# Mutating a nanobody against a YafQ family toxin

The target was a type II toxin-antitoxin system YafQ family toxin from Actinomycetota.

Target sequence: MLRVAYTAKFQRDVKRLKKKHYDLGPLEALIDLVAQNTPEALEELRRRHNMHDLKGEWSGSRECHVANAGDWLVIWRDEDTFVIFQRTGSHDDLFR

Starting nanobody, numbered sequentially along the chain: EVQLVESGGGLVQAGGFLRLSCELRGSPRTVLREAWFRQAPGKEREFVAGMGLSTYYAEFVKGRFTISRDNAKSTVYLQMSSLKPEDTAIYFCARSLRLTGARLPEAYDYWGRGTQVTVSS

Computed backbone of the complex, before any changes:
């Protein structure tokens, strides 16, 4: 199980989502799944959450969908012994 | 061995305030959530406040308590104000290796021994 860290910007993103009355439960479950870092967890992230590597300025980071419905993404970077959650929100929030 | 050590409890008059502290000792595994619970005599342990992706408060708190953390000291605080006699209880800190189940005592992996808070009328 990897250590988990959050950037300041990720924390602001979460605060914004909570103000918009998002249910944070799916995001919490996703973070727990990423932190497991088992072959089974990675397969679930790929299959059910469309996990993939990002390019360009986000090179070295991964993205997935928090839930099957809606436009809710999470971006994190894998380090050797920990993960850093960088951003969460809609495509417009993250890439505009 | 992970140990959670609470302090700051005591006797206080209604309308008063206390600051509870919970120090983490030992080499902890990754902790994703910290919380305070309380238990009054003859009652079940109930959620008071928690910190994970955000801060969460039980409905009865109504802005009177604030949870916070000092990472440099590995310490979580509960600042209590406008205390009422019904706040009298043993207060426990808890920490979890998971984010889910924030309000459920069974979802927490580590518990302190508790600190008594007594609010007189």
């Amino acid at each position: 199980m990897l250590r988990v860290a959050y950037t300041a910007k990720f924390q602001r993103d979460v605060k914004r989502l909570k103000k918009k009355h998002y249910d944070l439960g799916p995001l919490e479950a996703l973070i727990d799944l990423v932190a497991q870092n088992t072959p089974e967890a990675l397969e679930e992230l790929r299959r059910r959450h469309n996990m993939h590597d990002l390019k360009g300025e986000w090179s070295g980071s991964r993205e997935c969908h928090v839930a099957n419905a809606g436009d809710w993404l999470v971006i994190w970077r894998d380090e050797d012994t920990f993960v850093i959650f960088q951003r969460t929100g809609s495509h417009d929030d993250l890439f505009r | 061995e992970v140990q959670l050590v609470e302090s700051g409890g005591g006797l206080v008059q209604a309308g008063g305030f206390l600051r509870l502290s919970c120090e983490l000792r030992g080499s902890p595994r990754t902790v994703l959530r910290e919380a305070w619970f309380r238990q009054a005599p003859g009652k079940e342990r109930e959620f008071v406040a928690g910190m994970g992706l955000s801060t969460y408060y039980a409905e009865f708190v109504k802005g009177r308590f604030t949870i916070s953390r000092d990472n440099a000291k590995s310490t979580v605080y509960l600042q209590m104000s406008s205390l009422k006699p019904e706040d009298t209880a043993i207060y426990f800190c808890a920490r979890s290796l998971r984010l889910t189940g924030a309000r459920l005592p069974e979802a927490y992996d580590y518990w302190g021994r508790g600190t008594q808070v007594t609010v007189s009328s």

All structures and binding effects described here are computational predictions, not measurements.

## Round 1: T30S, L99F

T30S and L99F were predicted to make the binder superior to the starting design. In CDR1, Ser30 still rested against target Arg3 and added a hydrogen bond to the target's Val4 backbone. In CDR3, the larger Phe99 extended leucine's packing on target Glu28 and Ile31 to Asp32. The binder's Leu53 also gained backbone hydrogen bonds but left target Ile31, and its Ser54 loosened from target Lys18. Either mutation could have driven the gain, and the pair became the current lead.

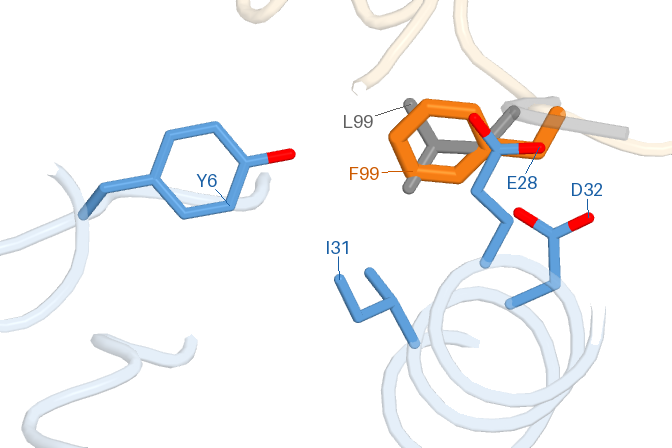
L99F near target Tyr6, Glu28, Ile31 and Asp32, with the old side chain gray, the new one orange and target residues blue. Dashes in these pictures mark polar contacts in a single prediction; the text counts only contacts that most of the models share.

## Round 2: G52A, L53F, S54E

The CDR2 set G52A, L53F and S54E greatly underperformed the current lead in predicted binding. No reliable bound structure emerged. The binder's Leu53 had packed against target Leu24, Leu27 and Glu28, while Gly52 and Ser54 only grazed the surface. Extra bulk may have crowded the loop, and Glu54 may have been repelled by target Glu28.

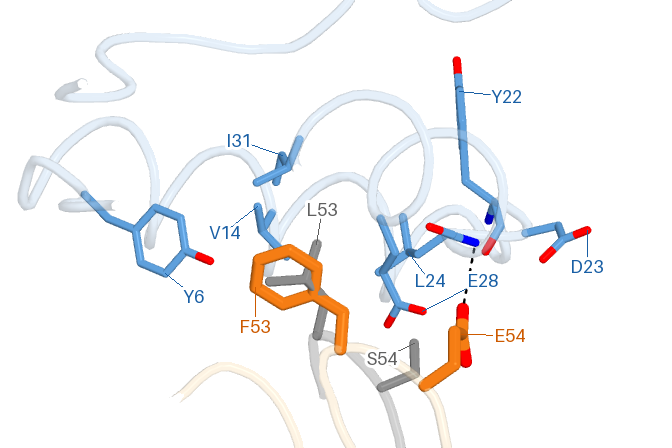
L53F and S54E with target Tyr6, Val14, Leu24, Glu28 and Ile31.

## Round 3: S30Q, L53R, R98L

With S30Q, L53R and R98L, predicted affinity fell sharply. The model could not place this variant with confidence. The binder's Ser30 had bonded to the target's Val4 backbone, and its Arg98 had lain against target Met1. Putting a charge at position 53, beside the target's leucines, was a plausible but unisolated cause.

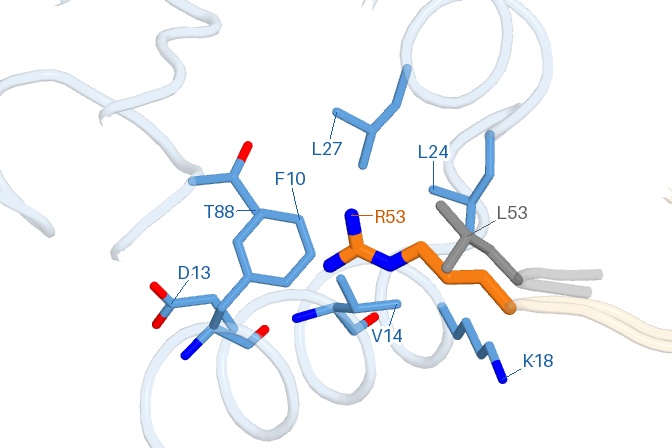
L53R overlaid on the earlier design's pose, near target Val14, Lys18, Leu24 and Leu27.

## Round 4: V31F, L32V, L97Y

Predicted binding improved under V31F, L32V and L97Y. Binder position 31 had no lasting target contact before or after, and Val32 packed on target Val4 as leucine had. Tyr97 in CDR3 brushed target Arg3 as well as Met1, the only residue leucine had reached. These small differences did not clearly explain the gain. All three mutations were carried forward.

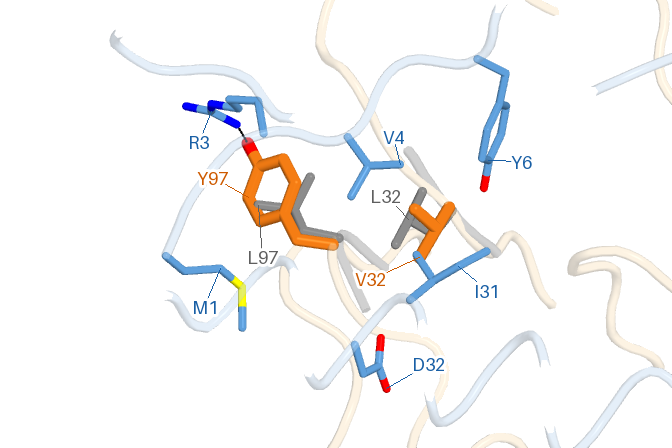
L32V and L97Y with target Met1, Arg3, Val4 and Ile31.

## Round 5: L53N, Y97W, F99N

L53N, Y97W and F99N were expected to make the binder far inferior to the current lead. No dependable complex was obtained. Small polar asparagines replaced the binder's Leu53 and Phe99, probably removing the hydrophobic cover over target Leu24, Leu27 and Ile31. The effect of enlarging the lightly engaged Tyr97 could not be separated.

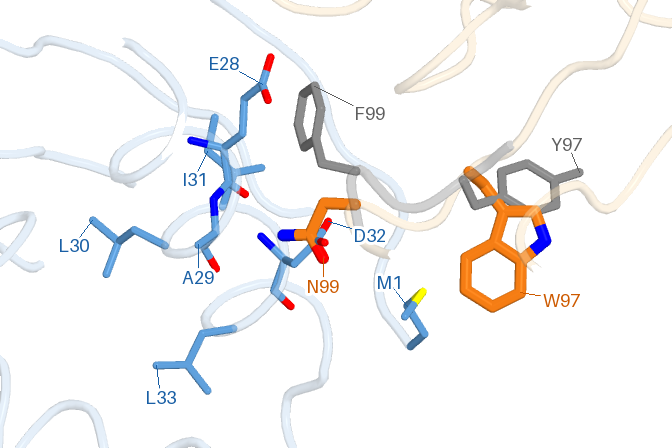
F99N and Y97W overlaid on the earlier design's pose, near target Met1, Glu28, Ile31 and Asp32.

## Round 6: R29T, R98N, F99Y

The set R29T, R98N and F99Y fell far short of the current lead in modelled binding. The binder's Thr29 removed a positive charge near target Arg3, Asn98 stayed against target Met1, and Tyr99 kept phenylalanine's contacts while adding a hydrogen bond to target Tyr6. These contacts did not account for the loss, although burying the new hydroxyl may have cost more than its bond returned.

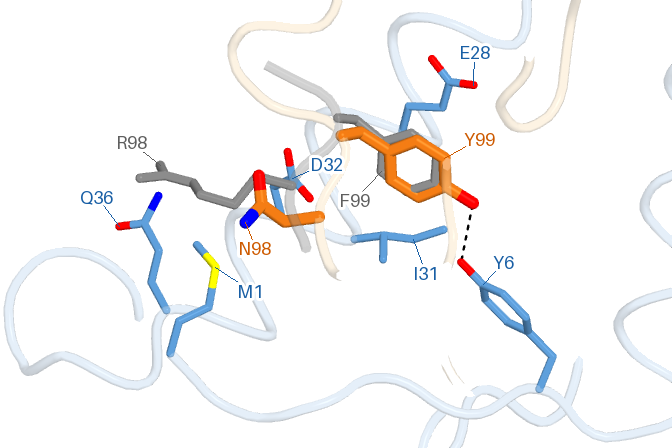
F99Y and R98N with target Met1, Tyr6, Glu28, Ile31 and Asp32.

## Round 7: R29E, T55E, R98K

With R29E, T55E and R98K, computed affinity climbed. Reversing the charge at binder position 29 turned a likely repulsion from target Arg3 into a salt bridge. Glu55 formed another with target Lys18, where threonine had made no stable contact, and Lys98 retained arginine's packing on target Met1. Better charge matching was the likely reason, and this variant became the current lead.

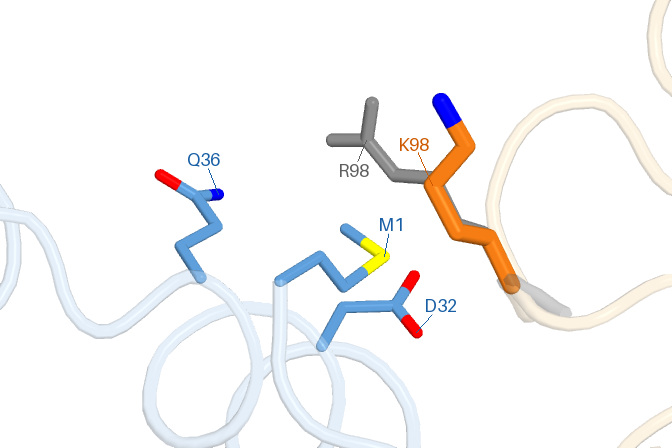
R98K with target Met1, Asp32 and Gln36.

## Round 8: E34S, L53F

Predicted binding was impaired under E34S and L53F. Binder position 34 stayed clear of the target with either residue. Phe53 kept leucine's packing and its backbone hydrogen bonds to target Lys18 and Glu28, and also reached Tyr6, Phe10, Val14 and Ile31. The wider contact brought no net benefit, perhaps because the rigid ring fitted less comfortably.

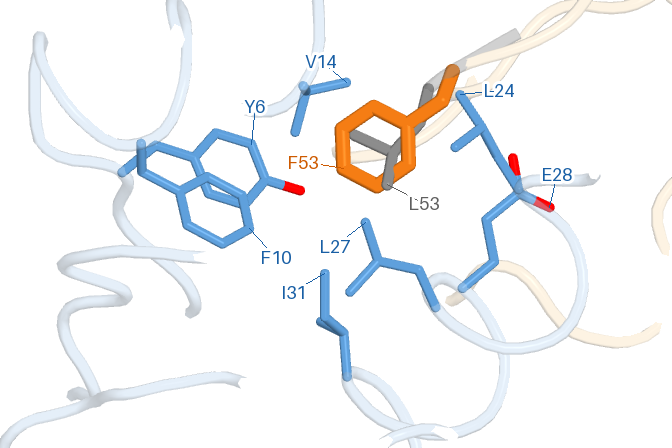
L53F among target Tyr6, Phe10, Val14, Leu24, Leu27 and Ile31.

## Round 9: V32L, L53F, A107S

V32L, L53F and A107S presumably made the binder inferior to the current lead. The binder's Leu32 reached target Tyr6 in addition to Val4, and Phe53 again spread across the hydrophobic patch. Position 107 in CDR3 remained uninvolved. The salt bridge from binder Glu55 to target Lys18 disappeared, which may have contributed.

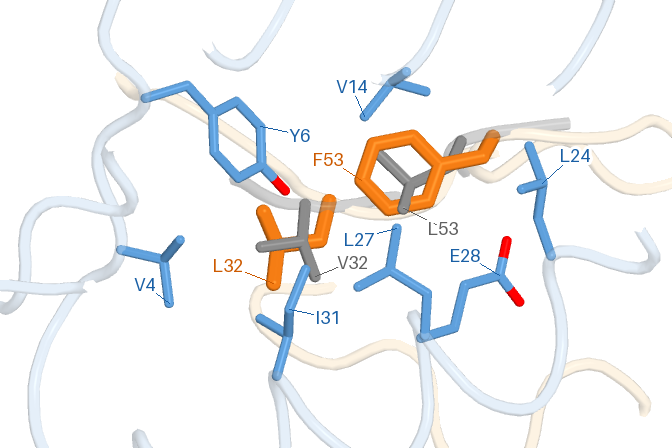
L53F and V32L with target Val4, Tyr6, Val14, Leu24 and Leu27.

## Round 10: V32L, L53F

The pair V32L and L53F also underperformed the current lead in the prediction, so A107S was not needed for a decline. The binder's Leu32 packed only on target Val4, as valine had, Phe53 again broadened its contacts, and Lys98 lost its packing on target Met1. Every variant with Phe53 had fared worse, implicating the ring, though it was never tested alone.

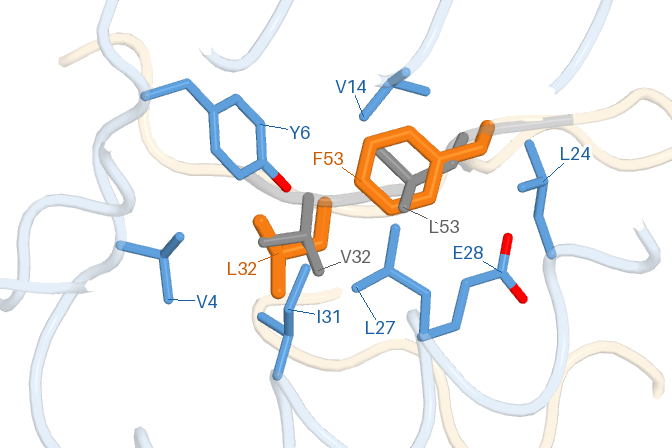
L53F and V32L near target Val4, Tyr6, Leu27, Glu28 and Ile31.

## Round 11: S30N, R33L, Y56F

With S30N, R33L and Y56F, predicted affinity rose. The binder's Asn30 gave up serine's hydrogen bond to the target's Val4 backbone and only skimmed Arg3, Val4, Ala5 and Phe82. Leu33 and Phe56 lost a salt bridge and a hydrogen bond, respectively, to target Glu28, and the bridge from binder Glu55 to target Lys18 vanished too. These losses did not explain the gain, but suggested that those polar links were dispensable. This variant became the current lead.

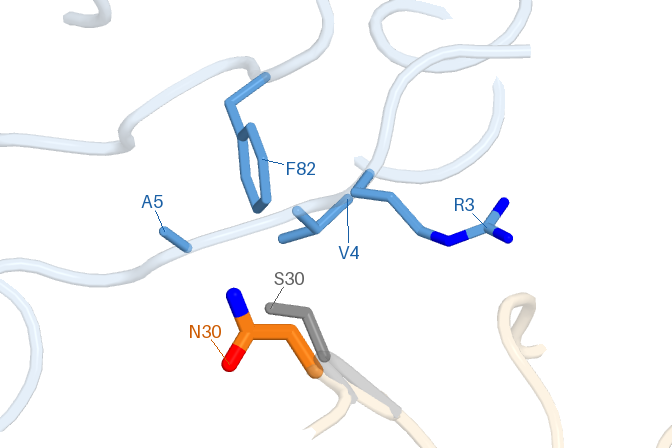
S30N with target Arg3, Val4, Ala5 and Phe82.

## Round 12: G52R, L53R, T100N

Modelled binding was severely impaired under G52R, L53R and T100N. No trustworthy pose was found. The binder's Gly52 had grazed target Glu28, Leu53 had packed on target Tyr6, Leu24, Leu27 and Glu28, and Thr100 had hydrogen-bonded to target Asp32. Long, charged arginines probably suited this close, largely nonpolar CDR2 contact poorly.

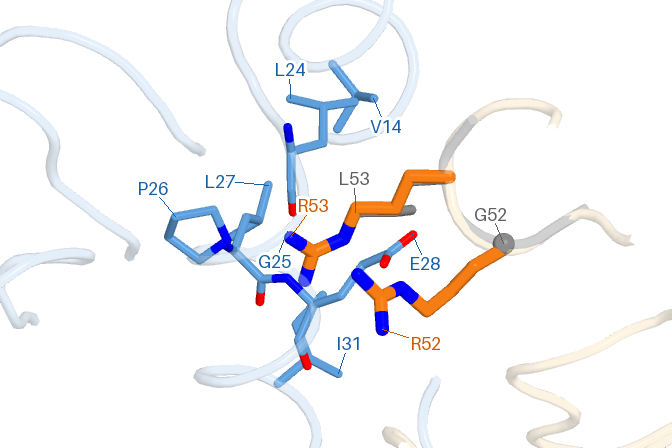
L53R and G52R overlaid on the earlier design's pose, near target Val14, Leu24, Leu27 and Glu28.

## Round 13: E29K, G52K, F99W

E29K, G52K and F99W were predicted to leave the binder far inferior to the current lead. The binder's Lys29 could not keep the salt bridge to target Arg3, and Lys52 only brushed target Tyr6 and Glu28. Trp99 additionally reached target Val4 and Tyr6, but the binder shifted, and both Trp99 and Thr100 lost their hydrogen bonds to target Asp32. The added bulk may have displaced CDR3.

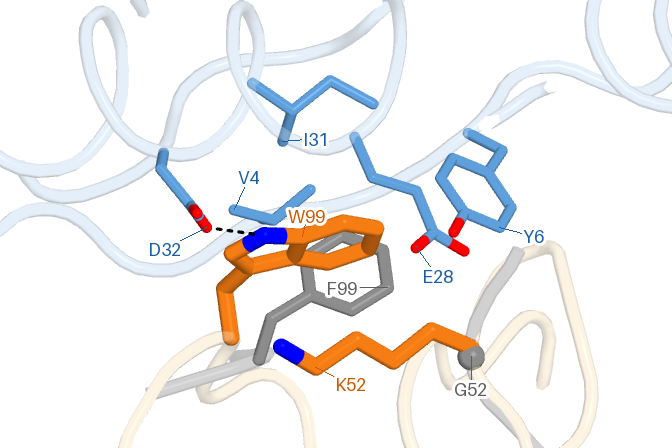
F99W and G52K, with the old binder overlaid on the new pose, near target Val4, Tyr6, Glu28, Ile31 and Asp32.

## Round 14: Y97L, F99L

The reversions Y97L and F99L greatly underperformed the current lead in computed binding. The binder's Tyr97 had by now settled against target Arg3, whereas Leu97 lay on Met1, and Leu99 no longer packed on target Asp32. The binder's Glu29 lost its salt bridge, and its Leu53 lost contact with target Lys18 and Leu24. The aromatic rings may therefore have helped seat the other loops.

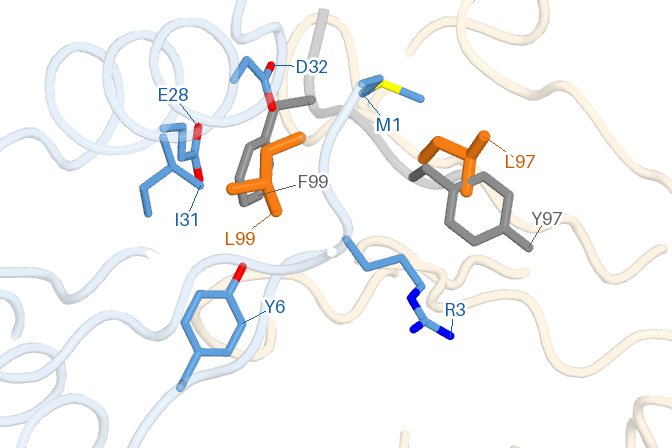
F99L and Y97L with target Met1, Arg3, Glu28, Ile31 and Asp32.

## Round 15: N30R, Y97G

With N30R and Y97G, expected affinity slipped. The binder's Gly97 gave up tyrosine's packing on target Arg3 and only grazed Met1. Arg30 pressed against that same target arginine, bringing like charges together, and binder Leu53 left target Tyr6. Arginine was probably a poor substitute for an aromatic ring beside this positive residue.

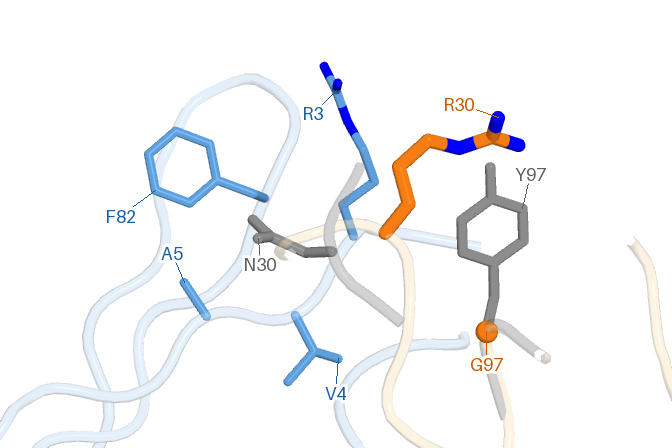
N30R and Y97G with target Arg3, Val4, Ala5 and Phe82.

## Round 16: V32F, Y97Q

Predicted binding was strongly impaired under V32F and Y97Q. The binder's Phe32 reached beyond target Val4 to Ile31 and Ala35, while Gln97 lay on target Met1 instead of Arg3. Binder Leu53 gained target Ile31 but lost Leu24 and its backbone bond to Lys18. The bulkier position 32, the missing tyrosine, or both may have unsettled CDR2.

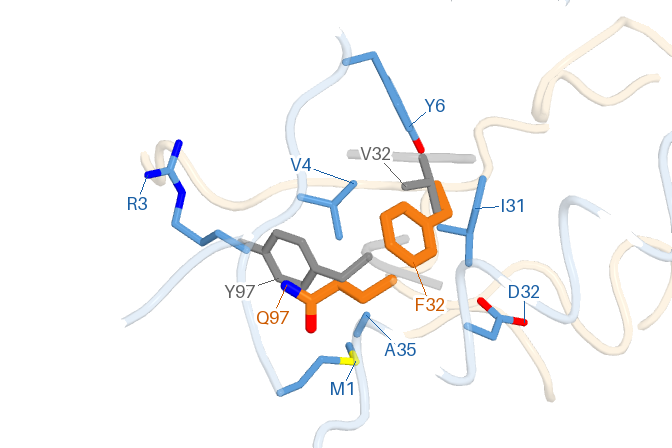
V32F and Y97Q with target Met1, Arg3, Val4, Ile31 and Ala35.

## Round 17: F56E, Y97L

F56E and Y97L presumably made the binder inferior to the current lead. Binder position 56 had no persistent target contact with either side chain. Leu97 again lay on target Met1 rather than Arg3, and binder Glu29 again lost its salt bridge. New contacts between binder Asn30 and target Val4 apparently did not compensate.

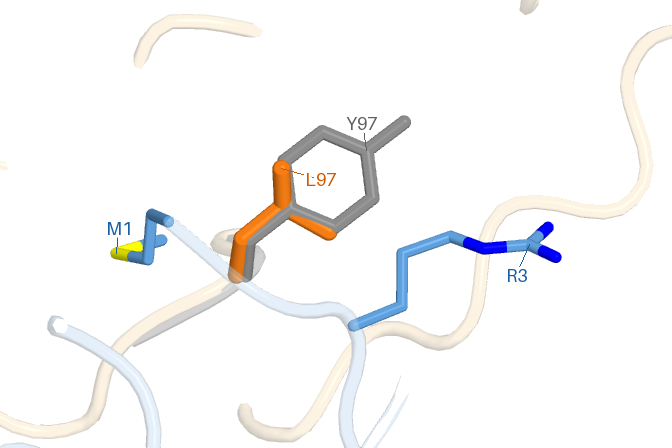
Y97L with target Met1 and Arg3.

## Round 18: Y97L, K98R, T100G

The set Y97L, K98R and T100G trailed the current lead in predicted binding. The binder's Leu97 made no lasting contact, while Arg98 packed more closely on target Met1 than lysine had. Gly100 kept the backbone hydrogen bond to target Asp32 but lost the one made by threonine's hydroxyl. Binder Glu29 lost its bridge to target Arg3, as in every Y97L variant, suggesting that Tyr97 helped position that arginine.

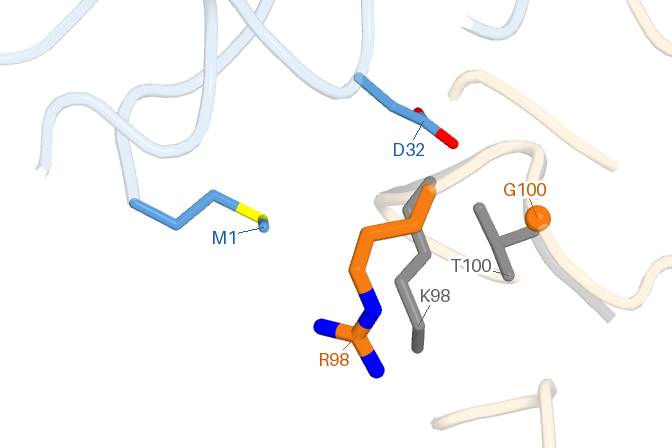
K98R and T100G with target Met1 and Asp32.

## The resulting design

The best design came from round 11 and carried R29E, T30N, V31F, L32V, R33L, T55E, Y56F, L97Y, R98K and L99F relative to the start. It was predicted to bind far better than the starting nanobody, with a confidently modelled interface.

Final sequence: EVQLVESGGGLVQAGGFLRLSCELRGSPENFVLEAWFRQAPGKEREFVAGMGLSEFYAEFVKGRFTISRDNAKSTVYLQMSSLKPEDTAIYFCARSYKFTGARLPEAYDYWGRGTQVTVSS

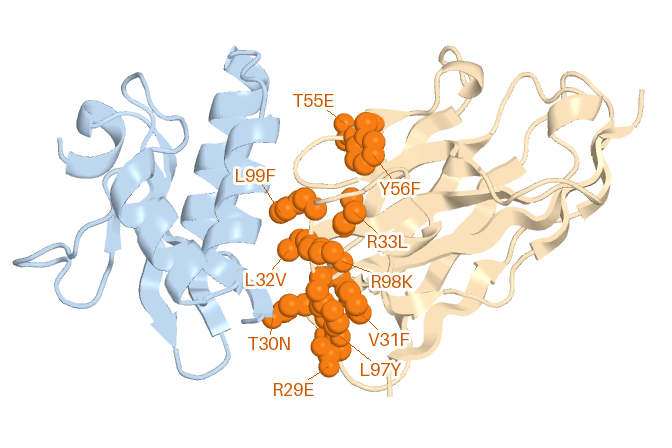
The final complex, with the target pale blue, the binder pale orange and side chains that differ from the start as orange spheres.

## What the predictions favor

Mutations were always tested in groups, so preferences at single positions remain inferences. On the target's helical face, the predictions favored a medium-sized aliphatic residue at binder position 53, where leucine packed on target Tyr6, Leu24, Leu27 and Glu28 and made backbone bonds to Lys18 and Glu28. They also favored phenylalanine at binder position 99, over target Glu28, Ile31 and Asp32, and a small hydroxyl side chain at 100, where threonine hydrogen-bonded to Asp32.

Along the target's N-terminal strand, they favored a compact valine at binder position 32 against Val4. Target Arg3 was best served by an acidic residue at binder position 29 and a tyrosine at 97.

The predictions disfavored replacing the binder's Gly52, placing polar, charged or aromatic residues at 53, exchanging Phe99 or Tyr97, enlarging Val32, and putting positive charge near target Arg3. Extra contacts often accompanied weaker predicted binding, so a close fit at these few positions appeared to matter more than touching more of the target.